Target, an Amphi-Trp domain-containing protein from Actinosynnema sp. ALI-1.44: MTEPSTTDTEPTAFSVFLAQHAKGRTHDELSEKLRDLILAVQDIGKAGTLTLKIGAKRVNDGQVELAAQVTTKLPDIPQASIWFATADGDLTRDDPSQIALYEENRNR

Starting design, a 66-residue minibinder: QFWIEFTFEVPEKNASRRRVIRDMREAWEEAFERALEENAEDEEERELVRAIARALEELFEDLLES

Predicted complex (target, then binder):
């Protein structure tokens, strides 16, 4: 007649926490996307975003399922270009001094 | 069924990996606290919020080690 509840079905933070799913695959995906985003921001010099969606729902007695989704918005390549003006008033993308570090050190 | 969405902007300066992860942790803590307050009367939802927060904290720690 006694109902022993030695094993409560309260999902311990352990069980939910041990939903290693989020740790394993979400960790790998988050790490990879974060790396790509940071590299793109550093290369392009514009901000980007990362969105993290994490959900939990009860699926049975004492079980919680965790789900995670990671998305990023990388910065676009800047459209602005660097142009050099020549003495003739033309615009060029090349340095008019021939860009040569071996310009032979103009004697001045 | 409960989920939290969080969008974080990585600014064009100070975009080191460690700095970004640290800033994400701070922003996430605010979202977590707000979710707890919004569910103050619902113990089942608060439990789900805590599960999410714990999983995410572990993720951030692992990211900092890698």
């Amino acid at each position: 007649m006694t109902e022993p509840s030695t094993t409560d079905t309260e999902p311990t933070a352990f069980s939910v926490f041990l939903a290693q799913h989020a740790k394993g695959r979400t960790h790998d995906e988050l790490s990879e996307k974060l790396r790509d985003l940071i590299l793109a921001v550093q290369d392009i010099g514009k901000a980007g975003t990362l969105t993290l969606k994490i959900g939990a729902k009860r699926v049975n007695d004492g079980q919680v399922e965790l789900a995670a989704q990671v998305t990023t918005k990388l910065p676009d390549i800047p459209q602005a270009s660097i142009w050099f003006a020549t003495a003739d008033g033309d615009l060029t993308r090349d340095d008019p001094s021939q860009i040569a570090l071996y310009e032979e050190n103009r004697n001045r | 069924q409960f989920w939290i969405e969080f969008t974080f902007e990585v600014p064009e300066k100070n975009a080191s990996r460690r700095r970004v992860i640290r800033d994400m942790r701070e922003a996430w803590e605010e979202a977590f606290e707000r979710a707890l307050e919004e569910n103050a009367e619902d113990e089942e939802e608060r439990e789900l919020v805590r599960a999410i927060a714990r999983a995410l904290e572990e993720l951030f720690e692992d990211l900092l080690e890698s």

The binder's first strand pairs with the target's Gly48 to Ala56 through backbone hydrogen bonds. Its two helices cover nearby nonpolar side chains, including the target's Leu30, Leu34 and Ile54, while the target's Lys23 and Arg58 offer salt bridges. All structures and binding effects here are computed, not measured, and may be mistaken.

## Candidate 1: E5D+E47F

Variant E5D+E47F is predicted to bind about as well as the start, which remains the working design. On the binder's strand, the shorter Asp5 still reaches target Lys53 but not Thr51. In its second helix, Phe47 trades a salt bridge with target Arg58 for packing against that residue and Val64, perhaps an even exchange.

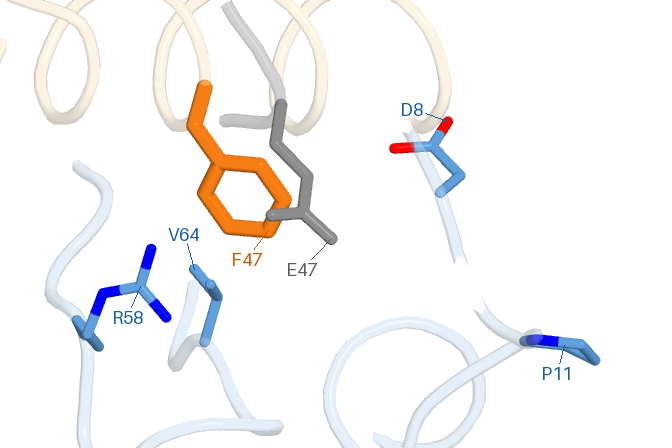
E47F near target Arg58 and Val64, with the old side chain gray, the new one orange and target residues blue. These views use one predicted model apiece and draw its polar contacts as dashes; the text follows the consensus of the predictions, so the two can differ.

## Candidate 2: E12L+L48A

Swapped into the working design, E12L+L48A impairs predicted binding and is dropped. The binder's loop residue 12 moves from target Gly45 and Lys46 to Val41. Its helical Leu48 rests on target Ala56 and Val64, whereas alanine makes no lasting contact. Uncovering that greasy patch is a plausible cost.

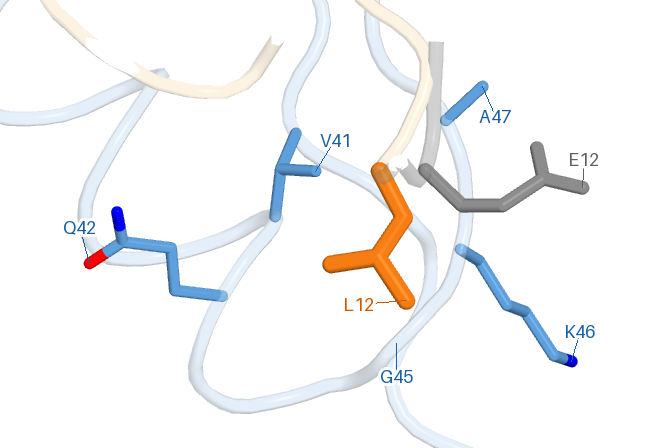
E12L near target Val41, Gly45 and Lys46.

## Candidate 3: F6M+P11T

In silico, F6M+P11T should raise affinity, and both changes enter the working design. The binder's Met6 keeps the backbone hydrogen bond to target Leu52, and its loop residue 11 still only grazes target Val41 and Ala47. Binder Val20 gains target Leu34, but other contacts disappear, leaving the improvement without a clear explanation.

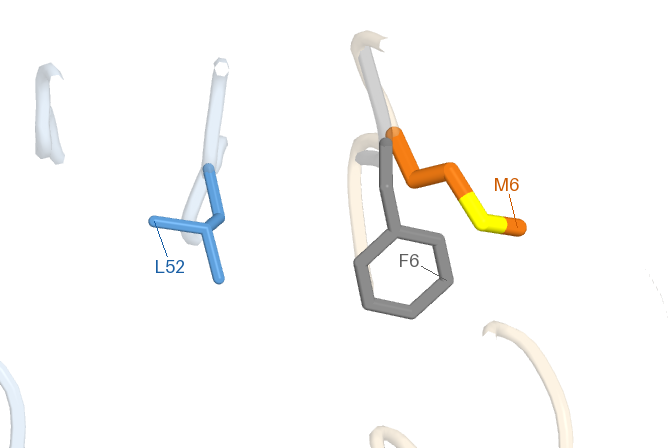
F6M beside target Leu52.

## Candidate 4: I52M+L56R

With the working design as the baseline, I52M+L56R leaves predicted affinity about level and is not adopted. In the binder's second helix, Met52 adds target Gly55 to its contacts with Ile54 and Ala56. Binder Arg56 meets target Ile54 as leucine does, possibly using its hydrocarbon stem.

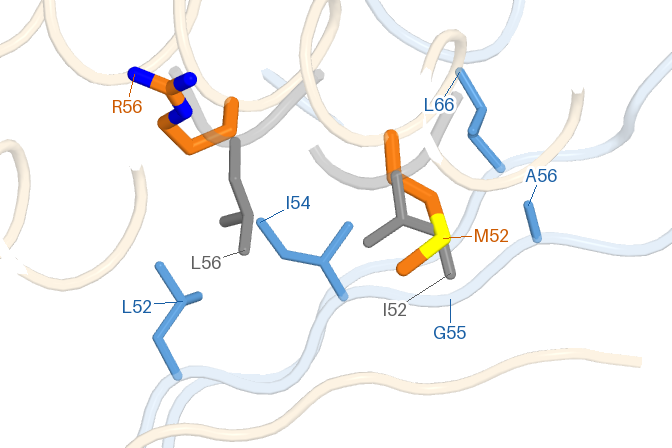
I52M+L56R near target Ile54, Gly55 and Ala56.

## Candidate 5: E9H+E58Y

Following E9H+E58Y, the binder is expected to hold the target about as strongly as before, so neither change stays. Its strand residue 9 shifts from target Ala47 to Thr49. Binder Tyr58 reaches target Phe14, where glutamate has no stable partner, but binder Ala51 loses that same ring.

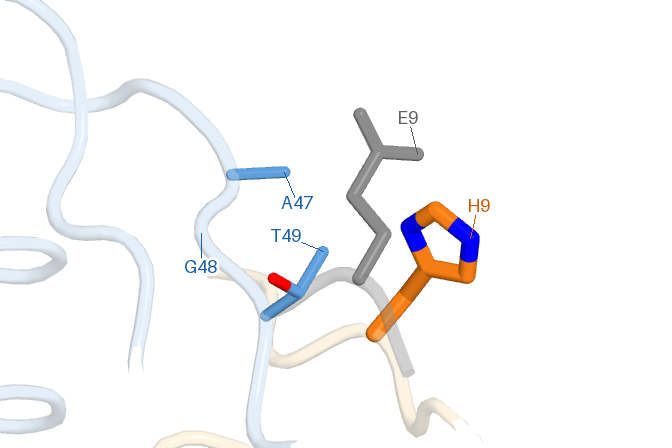
E9H beside target Ala47, Gly48 and Thr49.

## Candidate 6: L48K+L63H

Variant L48K+L63H is modelled as a weaker binder and is set aside. The binder's Lys48 keeps target Ala56 but loses Val64. Near the end of the same helix, His63 retains leucine's neighbours, target His27, Leu30 and Ser31. Both changes put polar groups by nonpolar surface, and either could be responsible.

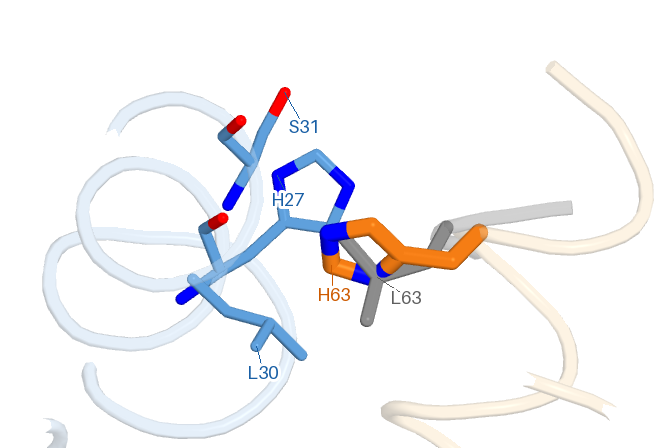
L63H against target His27, Leu30 and Ser31.

## Candidate 7: W28F+I52V

Introducing W28F+I52V boosts predicted binding, and the pair joins the working design. In the binder's first helix, Phe28 touches target Leu52 as tryptophan does. Binder Val52 keeps target Ile54 and Ala56 and adds Gly55. On the binder's strand, Trp3 gains target Ala67 and Ile4 packs against target Ile54. The smaller side chains may let the surfaces settle together, though neither is tested alone.

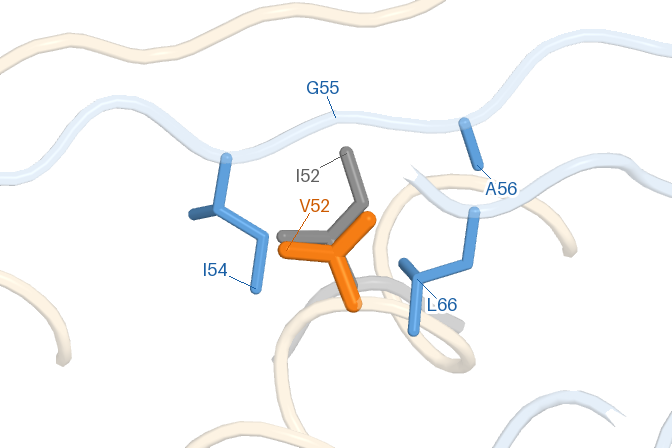
I52V beside target Ile54, Gly55 and Ala56.

## Candidate 8: I4V+D62S

By computation, I4V+D62S should make little difference to affinity, and the working design stands. The binder's Val4 gives up packing against target Ile54 but preserves their backbone hydrogen bond. Its helical Ser62 replaces a salt bridge to target Lys23 with a hydrogen bond to target His27, which may compensate.

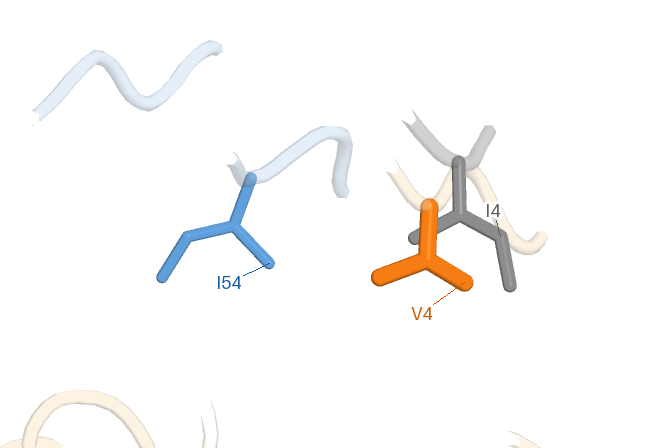
I4V beside target Ile54.

## Candidate 9: W3E+D62S

Relative to the working design, W3E+D62S keeps predicted affinity near baseline and is not retained. The binder's Glu3 loses tryptophan's contacts with target Ile54 and Ala67 but forms a salt bridge with target Lys53, so charge may stand in for bulk. Binder Ser62 again bonds to target His27.

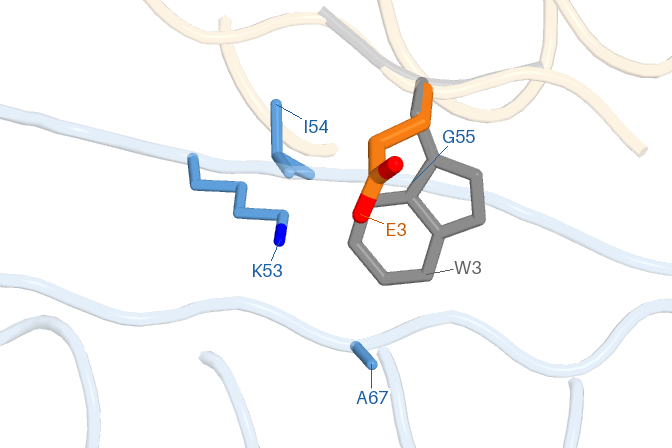
W3E near target Lys53, Ile54, Gly55 and Ala67.

## Candidate 10: L56Y+L63H

After L56Y+L63H, the design is expected to bind more weakly, and both changes are discarded. The binder's Tyr56 reaches beyond target Ile54 to Thr26 and Ala68, and its His63 adds a hydrogen bond to target Ser31. However, binder Ile4 and Val52 lose target Ile54, and the salt bridge from binder Glu47 to target Arg58 breaks. Tyrosine may crowd the site, though His63 is also suspect, given candidate 6.

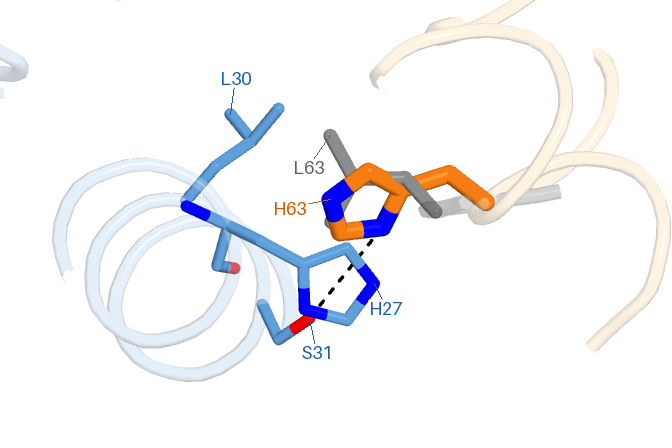
L63H beside target His27, Leu30 and Ser31.

## Candidate 11: V10M+R17L

Variant V10M+R17L comes out as a poorer binder in the prediction and goes no further. At the end of the binder's strand, Met10 adds target Ile38 to valine's contacts with Leu37 and Val41. In its first helix, Leu17 forfeits arginine's hydrogen bond to target Ser31 and only brushes Leu34 and Ile38. The lost bond or methionine's extra length could be the cause.

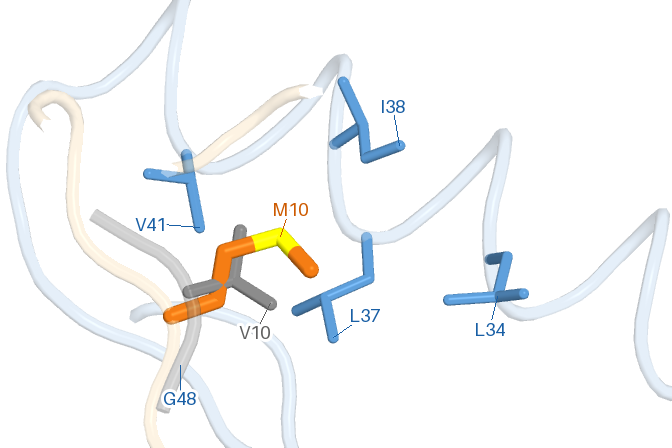
V10M among target Leu37, Ile38 and Val41.

## Candidate 12: F28Y+E58Q

Placed in the working design, F28Y+E58Q hardly alters predicted binding and is not kept. The binder's Tyr28 adds a hydrogen bond to the backbone of target Leu52 and packs against Ile54. Binder Glu58 by now has a salt bridge to target Lys23, which neutral glutamine loses. Gain and loss may cancel.

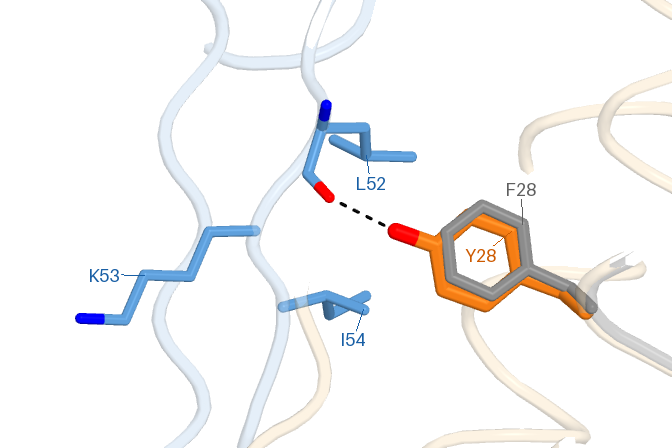
F28Y near target Leu52, Lys53 and Ile54.

## Candidate 13: F8L+E12G

In the model, F8L+E12G should leave affinity roughly unchanged, so the working design holds. The binder's Leu8 maintains the backbone hydrogen bond to target Leu50, which needs no aromatic ring. Binder Gly12 gives up glutamate's contact with target Gly45, suggesting that this loop side chain contributes little.

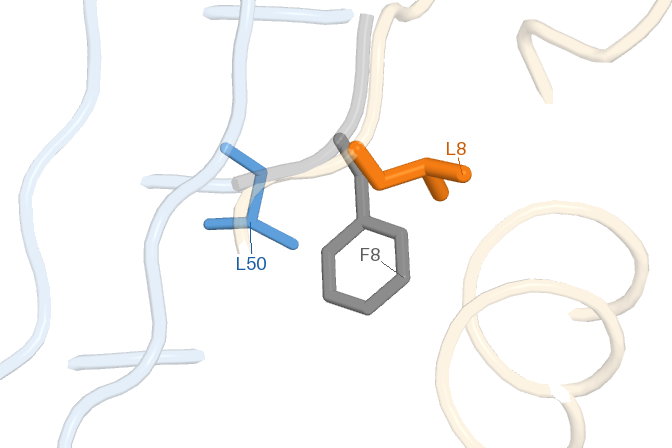
F8L beside target Leu50.

## Candidate 14: W3E+V20P

Compared with the working design, W3E+V20P lowers predicted affinity and is rejected. The binder's Glu3 again pairs with target Lys53, and its Pro20 touches target Leu34 as valine does, but binder Ile4 and Val52 lose target Ile54. Since W3E is tolerated in candidate 9, proline is the likelier cause: it cannot donate the backbone hydrogen bond a helix normally uses.

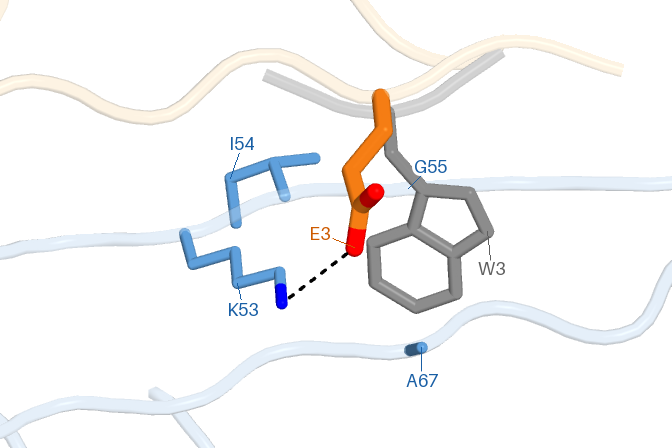
W3E beside target Lys53, Ile54, Gly55 and Ala67.

## Candidate 15: L59A+L63S

With L59A+L63S, the binder is predicted to grip less strongly, so both leucines stay. They lie a turn apart in its second helix, together covering target Thr26, His27, Leu30 and Ser31. Binder Ala59 reaches only target Lys23 and Thr26, and binder Ser63 makes just glancing contact. The small replacements probably leave the target's helix poorly covered.

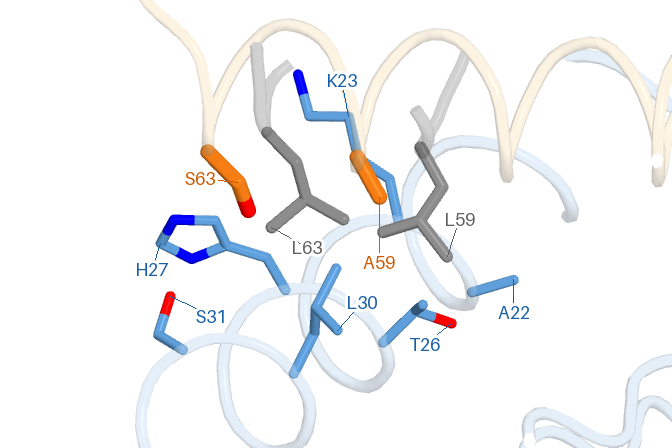
L59A+L63S against target Thr26, His27, Leu30 and Ser31.

## Candidate 16: S16A+E58M

Variant S16A+E58M is computed to be roughly equivalent to the working design and does not replace it. The binder's loop residue 16 skims target Ile38 either way. Binder Met58 loses the salt bridge to target Lys23, which again appears dispensable, perhaps because water competes for such charges.

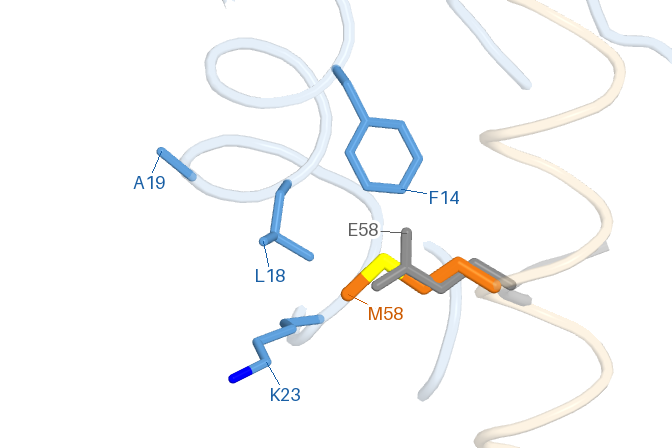
E58M near target Phe14, Leu18, Ala19 and Lys23.

## Candidate 17: I4L+E5Q

Added to the working design, I4L+E5Q has little effect on predicted binding and is left out. The binder's Leu4 keeps its backbone bond to target Ile54 but loses the packing, as valine does. Binder Gln5 retains target Thr51 and Lys53, so the negative charge seems optional.

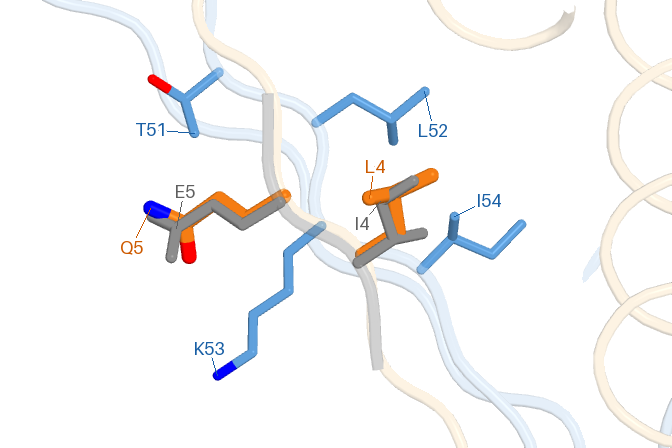
I4L+E5Q along target Thr51, Leu52, Lys53 and Ile54.

## What the target wants

The best design is candidate 7, carrying F6M+P11T+W28F+I52V. It is predicted to bind far better than the start, with a confidently modelled interface.

Final design: QFWIEMTFEVTEKNASRRRVIRDMREAFEEAFERALEENAEDEEERELVRAVARALEELFEDLLES

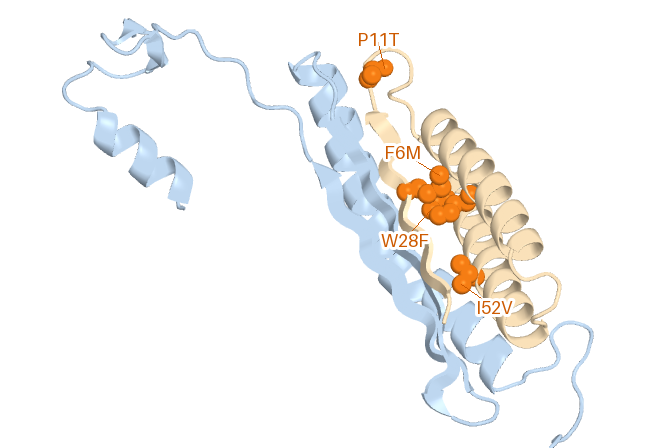
The final complex, with the target pale blue, the binder pale orange and side chains that differ from the start as orange spheres.

The predictions favor a binder strand whose residues 2, 4, 6, 8 and 10 hydrogen-bond to the target's backbone. Several side chains can vary along it, including those at 3, 4, 5, 8 and 9.

Around that strand, they favor nonpolar residues of moderate size. The binder's Leu48 covers target Ala56 and Val64, its Leu59 and Leu63 cover the helix around target His27 and Leu30, and its Val10 meets target Leu37 and Val41. Binder Met6 with Thr11, and Phe28 with Val52, earn their places as pairs. Salt bridges from binder positions 47, 58 and 62 each look replaceable.

The predictions argue against small or polar replacements for the binder's leucines at 48, 59 and 63, against proline at 20, and against combining Met10 with Leu17. Because every change is tested with a partner, the blame on any single position remains an inference.